Scientist: The target is a DUF721 domain-containing protein from Candidatus Marinimicrobia: MMKSIKGPLTALLTRLTGPRALIEHEAFHKWREVVGEKIAAVTEPEKIVSGVLYVRVRDHVWRNELMMMSGELVERYRSLMGETVVKKIKFI

The starting nanobody, numbered sequentially along its chain, is: QVQLQESGGGLVQAGGSLRLSCAASRSLSLSFAMNWYRQPPGMQRELVATIIGLRITEYADSVKGRFTISRDRARNTVYLQMNSLKPEDTGVYYCNANNVLGSSSSRDEYWGQGTQVTVSS

Folding the sequences together gives this model.
């Protein structure tokens, strides 16, 4: 019987890339849960680098309004994940 | 707990104007969309206007060009300027606040008590 290699590969990647990369990947995929359907429809998370989440926004009015909400969004990430993973959100 | 209180309704002749106000008992974050609904006599409540943040606005087709929603953060107040009023605009107007972020609970939505607008021909 062939064992799944998913578990051992994940463990190896964690040792090589660190647990920070895996938890940042989780944070990246929680965007819709954090912001709700209305905001998710006009945004697209692009990348996360060293705790900074970069989010593409379709128009400048929405980008400005989201920038004003960014402190609340960072707090919702912390509440959802139980620790500080997303330190700042940049809207591009 | 937030209380929303509408004012500014009344009786007005067709073609006239009214300005409704909705005062919040304390500051609401910009993540709260502020909405105006209306309930015409014998009909279901319908959405009239929405403002998200300070500048993102949406209107029912029946009021576009005649109604304007605005928000004053310093006064914790939302306004509905209603111009070129028609008898069809008659109804009870309700203020509503709902949080657009990704959780939903009774503490994420508030309703005012309503204010009557009557437009005579």

Colleague: All structures and binding outcomes here are predictions, with no experimental measurements behind them.

Scientist: What does S29H/R55Q do to the nanobody's binding?

Colleague: Predicted binding weakens, so we keep the starting design. In CDR1, S29 and S31 both hydrogen-bond to target E72. H29 only rests against it, and the S31 bond disappears too. In CDR2, Q55 gains a backbone hydrogen bond with target E65 and joins I56 against target V61, but that apparently cannot replace two hydroxyls well suited to a carboxylate.

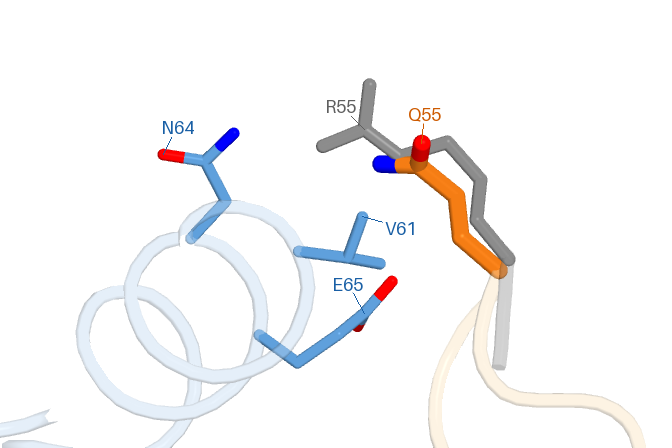
Binder change R55Q beside target V61, N64 and E65, with the old side chain gray, the new one orange and target residues blue. Only one of the repeated predictions is pictured each time, with dashes for its possible hydrogen bonds; only those that persist from model to model count as bonds in the text.

Scientist: Does S29N/S31T/L54M/E58G make the binder less effective?

Colleague: Yes, far less in the prediction, with no reliable bound arrangement. Both serines serving target E72 change, as does L54, which has a backbone hydrogen bond with target E65. Glycine also cannot make E58's salt bridge to target K38. Any of these could matter.

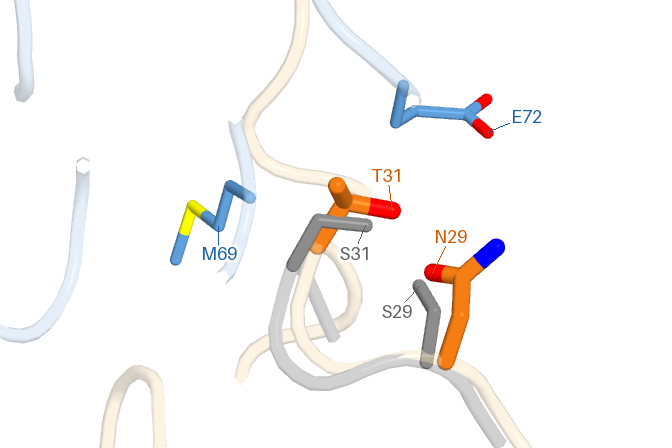
Binder changes S31T and S29N near target M69 and E72.

Scientist: Suppose we swap in S29G/L54I/I56F/N99D. Is that an upgrade?

Colleague: No, a large predicted downgrade, and the placement is uncertain. Glycine removes the S29 hydroxyl, and phenylalanine may crowd the spot where I56 meets target W62 and E65. D99 could also put a negative charge near target E72.

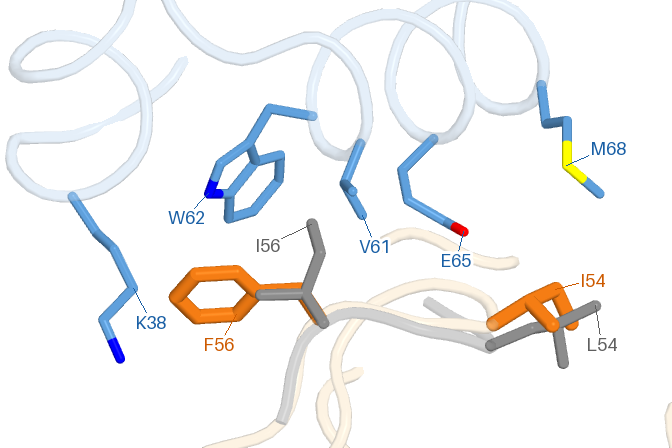
Binder changes I56F and L54I near target K38, V61, W62, E65 and M68.

Scientist: If we make I52V/G102Q, do we lose affinity?

Colleague: Yes, predicted affinity falls sharply, leaving no dependable complex. I52 lies against target K38 and W62, and valine is shorter. G102, in CDR3, bonds backbone to backbone with target V34, a close approach that may leave no room for a side chain.

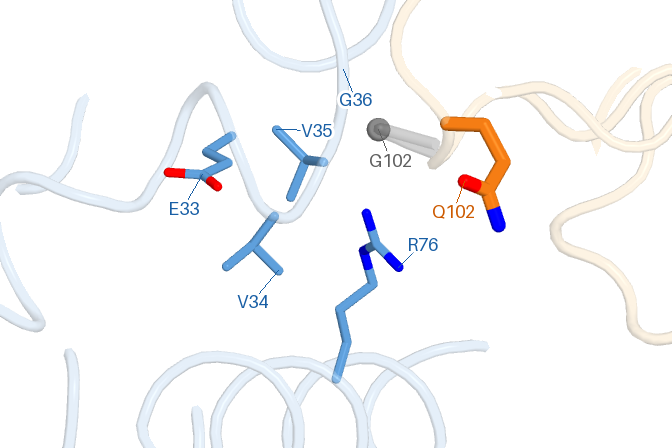
Binder change G102Q near target E33, V34, V35, G36 and R76.

Scientist: Is I52G/L54G/R55L/S103E predicted to bind more strongly?

Colleague: No, it appears far weaker and finds no convincing position. Two glycines strip hydrophobic bulk from CDR2 and probably loosen the loop. R55 and S103 only graze the target, so they have little direct contact to lose.

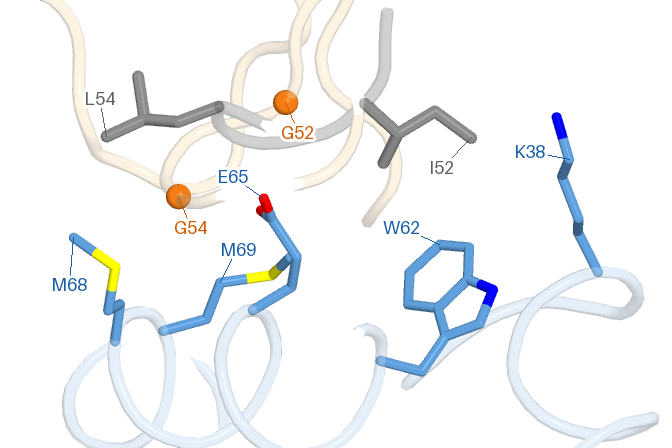
Binder changes I52G and L54G near target K38, W62, E65, M68 and M69.

Scientist: What consequence does V100I/S103Y have?

Colleague: Predicted binding strengthens, and this candidate becomes the working design. I100 keeps valine's contact with target I39. Where S103 merely brushed target R76, Y103 lies against target S79 and L80 and makes backbone hydrogen bonds with target E33 and R76. The broad ring reaching more helical surface is a plausible explanation, though neither change is tried alone.

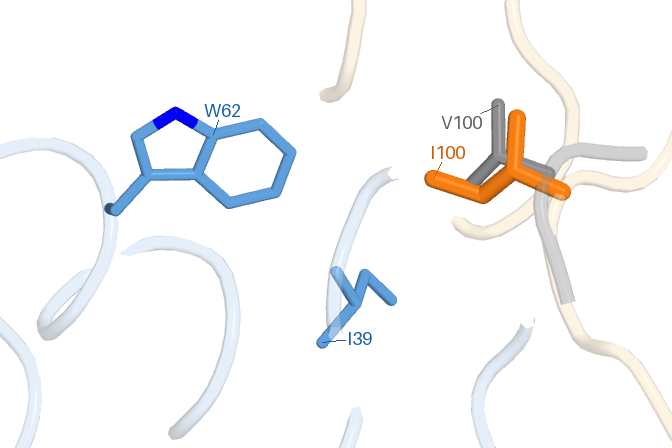
Binder change V100I near target I39 and W62.

Scientist: Does I52V/S105N render the binder less effective?

Colleague: Yes, it is predicted to be less effective. V52 still meets target W62 but no longer reaches target K38. Position 105 has no steady contact either way, so the lost carbon at 52 is the likelier cause. A bound arrangement survives here, which suggests G102Q contributed to the earlier, larger drop.

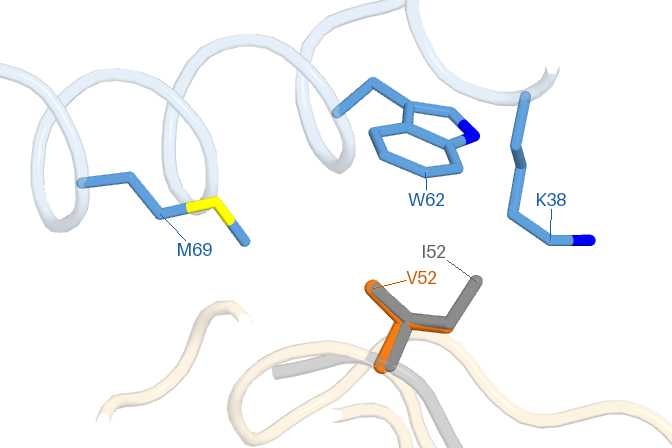
Binder change I52V near target K38, W62 and M69.

Scientist: Would swapping in S29N/N99S/I100P/L101Y be an upgrade?

Colleague: No, it is a steep computed downgrade, with no trustworthy docking. L101 nestles among target V35, E72, L73 and R76, where tyrosine may be too large. Proline could distort the loop at I100's contact with target I39, and the S29 hydroxyl is gone too.

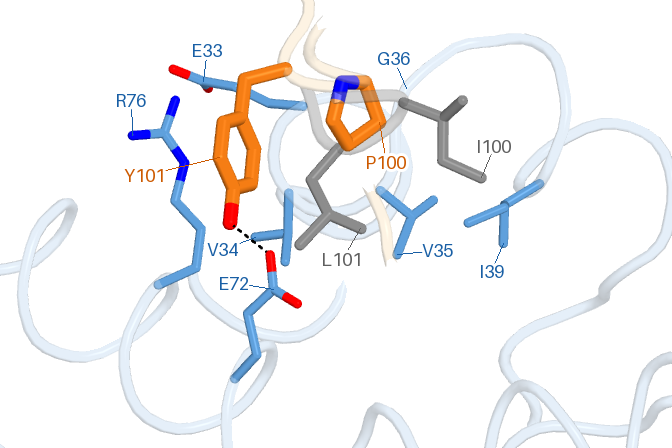
Binder changes L101Y and I100P near target E33, V34, V35, G36, I39, E72 and R76.

Scientist: Do we lose affinity with G53D/L101V?

Colleague: Yes, a great deal in the prediction, and the binding geometry is unresolved. Valine may underfill the space L101 occupies between target helices. G53 skims target E65, so aspartate there could bring both crowding and charge repulsion.

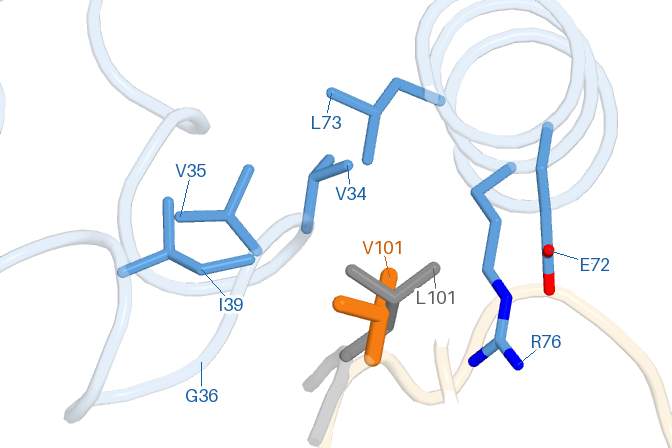
Binder change L101V, laid onto the earlier design's pose, near target V34, V35, G36, I39, E72, L73 and R76.

Scientist: Is L30M/S104P predicted to bind more strongly?

Colleague: Yes, it appears stronger and becomes the working design. L30 sat against target M68, whereas M30 only brushes target M69. P104 grazes target R76 much as serine did. Those contacts hardly explain the gain, but Y103 adds a backbone-to-backbone bond with target V34, so proline may be steadying CDR3.

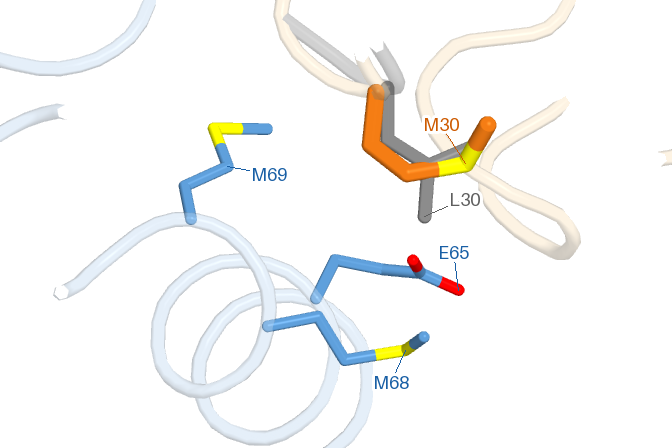
Binder change L30M near target E65, M68 and M69.

Scientist: How does G53D/Y103F affect binding?

Colleague: Predicted binding becomes much weaker, with no credible placement. Phenylalanine keeps the ring that meets target S79 and L80 and drops only the hydroxyl. G53D appears in both this candidate and an earlier large loss, making an acid beside target E65 suspect. We cannot tell whether the hydroxyl matters.

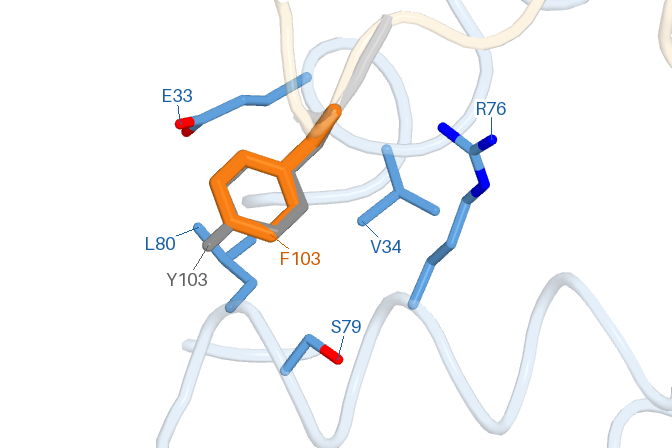
Binder change Y103F near target E33, V34, R76, S79 and L80.

Scientist: Is the binder less effective with I52L/P104T?

Colleague: Yes, much less in the model, which cannot place it reliably. Leucine matches isoleucine in size but branches differently, so it may fit target K38 and W62 poorly. Threonine also gives up proline's backbone constraint. Their effects cannot be separated.

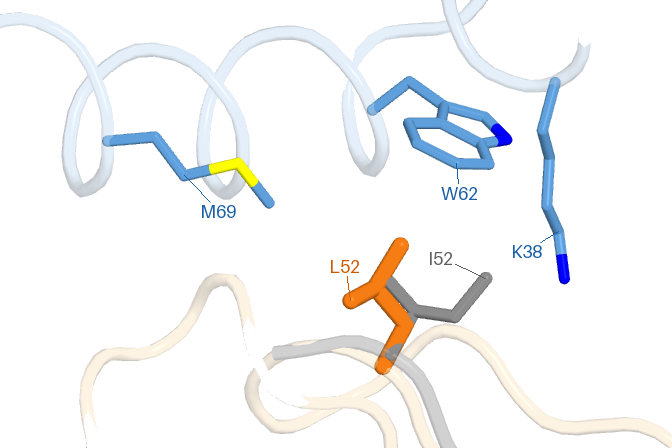
Binder change I52L near target K38, W62 and M69.

Scientist: Suppose we introduce R55H/N99T/S105A/D108P. Is that an upgrade?

Colleague: Yes, a predicted upgrade, and it becomes the working design. By now R55 has a backbone hydrogen bond with target E65. H55 keeps it and adds another bond to that glutamate, a natural partner for a histidine NH. T99 loses asparagine's faint contacts with target E72 and R76, while 105 and 108 still have no steady contact. I100 now also reaches target W62, so CDR3 reshaping may share the credit.

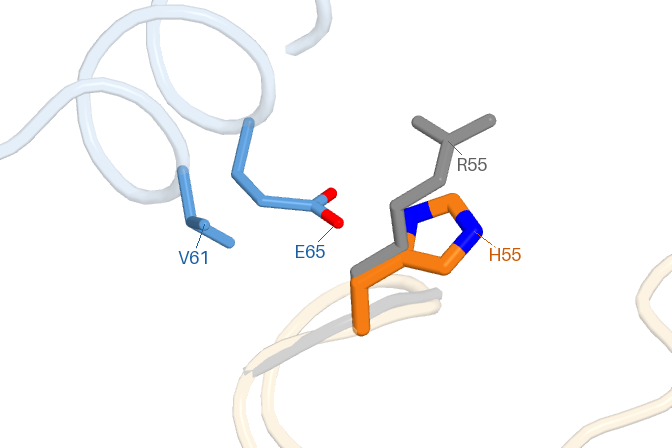
Binder change R55H near target V61 and E65.

Scientist: If we make E58H/I100D/G102F/Y103W, do we lose affinity?

Colleague: Yes, computed affinity drops steeply, and no clear complex emerges. Histidine removes the charge pairing with target K38, and aspartate puts charge against hydrophobic target I39 and W62. Bulkier residues at 102 and 103 may also obstruct the backbone bonds with target E33 and V34.

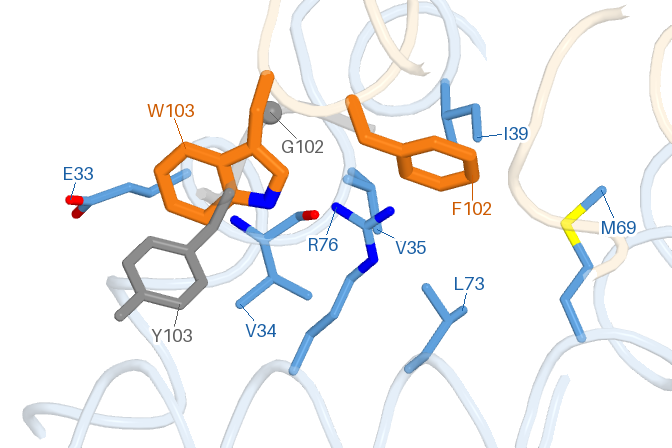
Binder changes G102F and Y103W near target E33, V34, V35, I39, M69, L73 and R76.

Scientist: Is S31W/E58G/L101N/Y103A predicted to bind more strongly?

Colleague: No, it appears far weaker, and its position is doubtful. It gives up the hydroxyl for target E72, the acid for target K38 and the ring against target S79 and L80. It also puts a polar amide beside target V35 and L73, where leucine seems better suited.

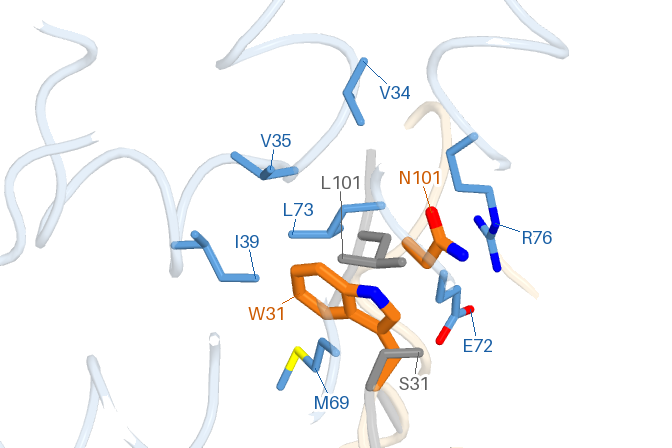
Binder changes L101N and S31W, laid onto the earlier design's pose, near target V34, V35, I39, M69, E72, L73 and R76.

Scientist: What consequence does M30I/I52L/I56S/Y103N have?

Colleague: Predicted binding becomes much weaker, without a dependable bound structure. In the working design, M30 now lies against target M68, and I52 and I56 flank target W62. Reshaping the first two and shrinking I56 and Y103 to polar residues probably costs packing across all three loops.

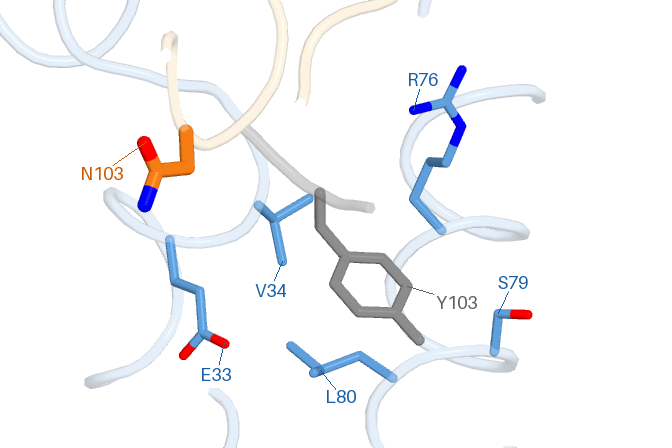
Binder change Y103N, laid onto the earlier design's pose, near target E33, V34, R76, S79 and L80.

Scientist: Which design comes out best overall?

Colleague: The one carrying V100I/S103Y, L30M/S104P and R55H/N99T/S105A/D108P. It is predicted to bind far better than the start, with a confidently modelled interface. Its sequence is: QVQLQESGGGLVQAGGSLRLSCAASRSLSMSFAMNWYRQPPGMQRELVATIIGLHITEYADSVKGRFTISRDRARNTVYLQMNSLKPEDTGVYYCNANTILGYPASRPEYWGQGTQVTVSS

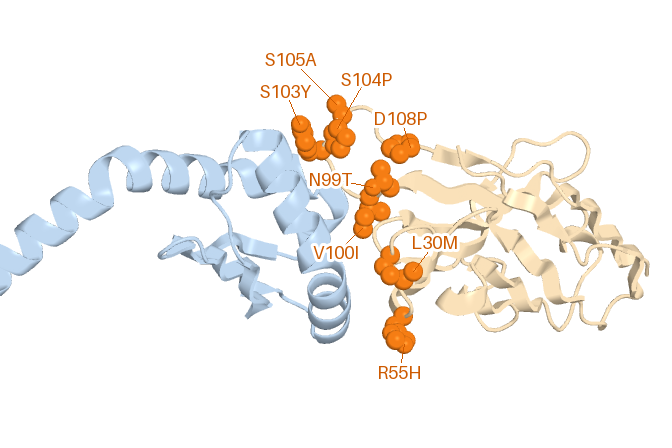
The final complex, with the target pale blue, the binder pale orange and side chains that differ from the start as orange spheres.

Scientist: So what does this target want from a binder?

Colleague: The predictions favor hydrophobic side chains fitted to its helices, with polar partners for its charges. In CDR3, that means I100 against target I39 and W62, L101 among target V35, E72, L73 and R76, and Y103 over target S79 and L80. G102 and Y103 supply backbone bonds, with P104 alongside against target R76.

In CDR2, they favor I52 and I56 at target W62, L54 and H55 bonding with target E65, and acidic E58 opposite target K38. In CDR1, they favor small hydroxyls at 29 and 31 for target E72, with M30 against target M68.

They disfavor resizing or reshaping I52 and L101, adding a side chain at G102, losing the salt bridge, and placing acids at 53 or 100. Since changes always come in groups, these preferences for individual positions remain inferences.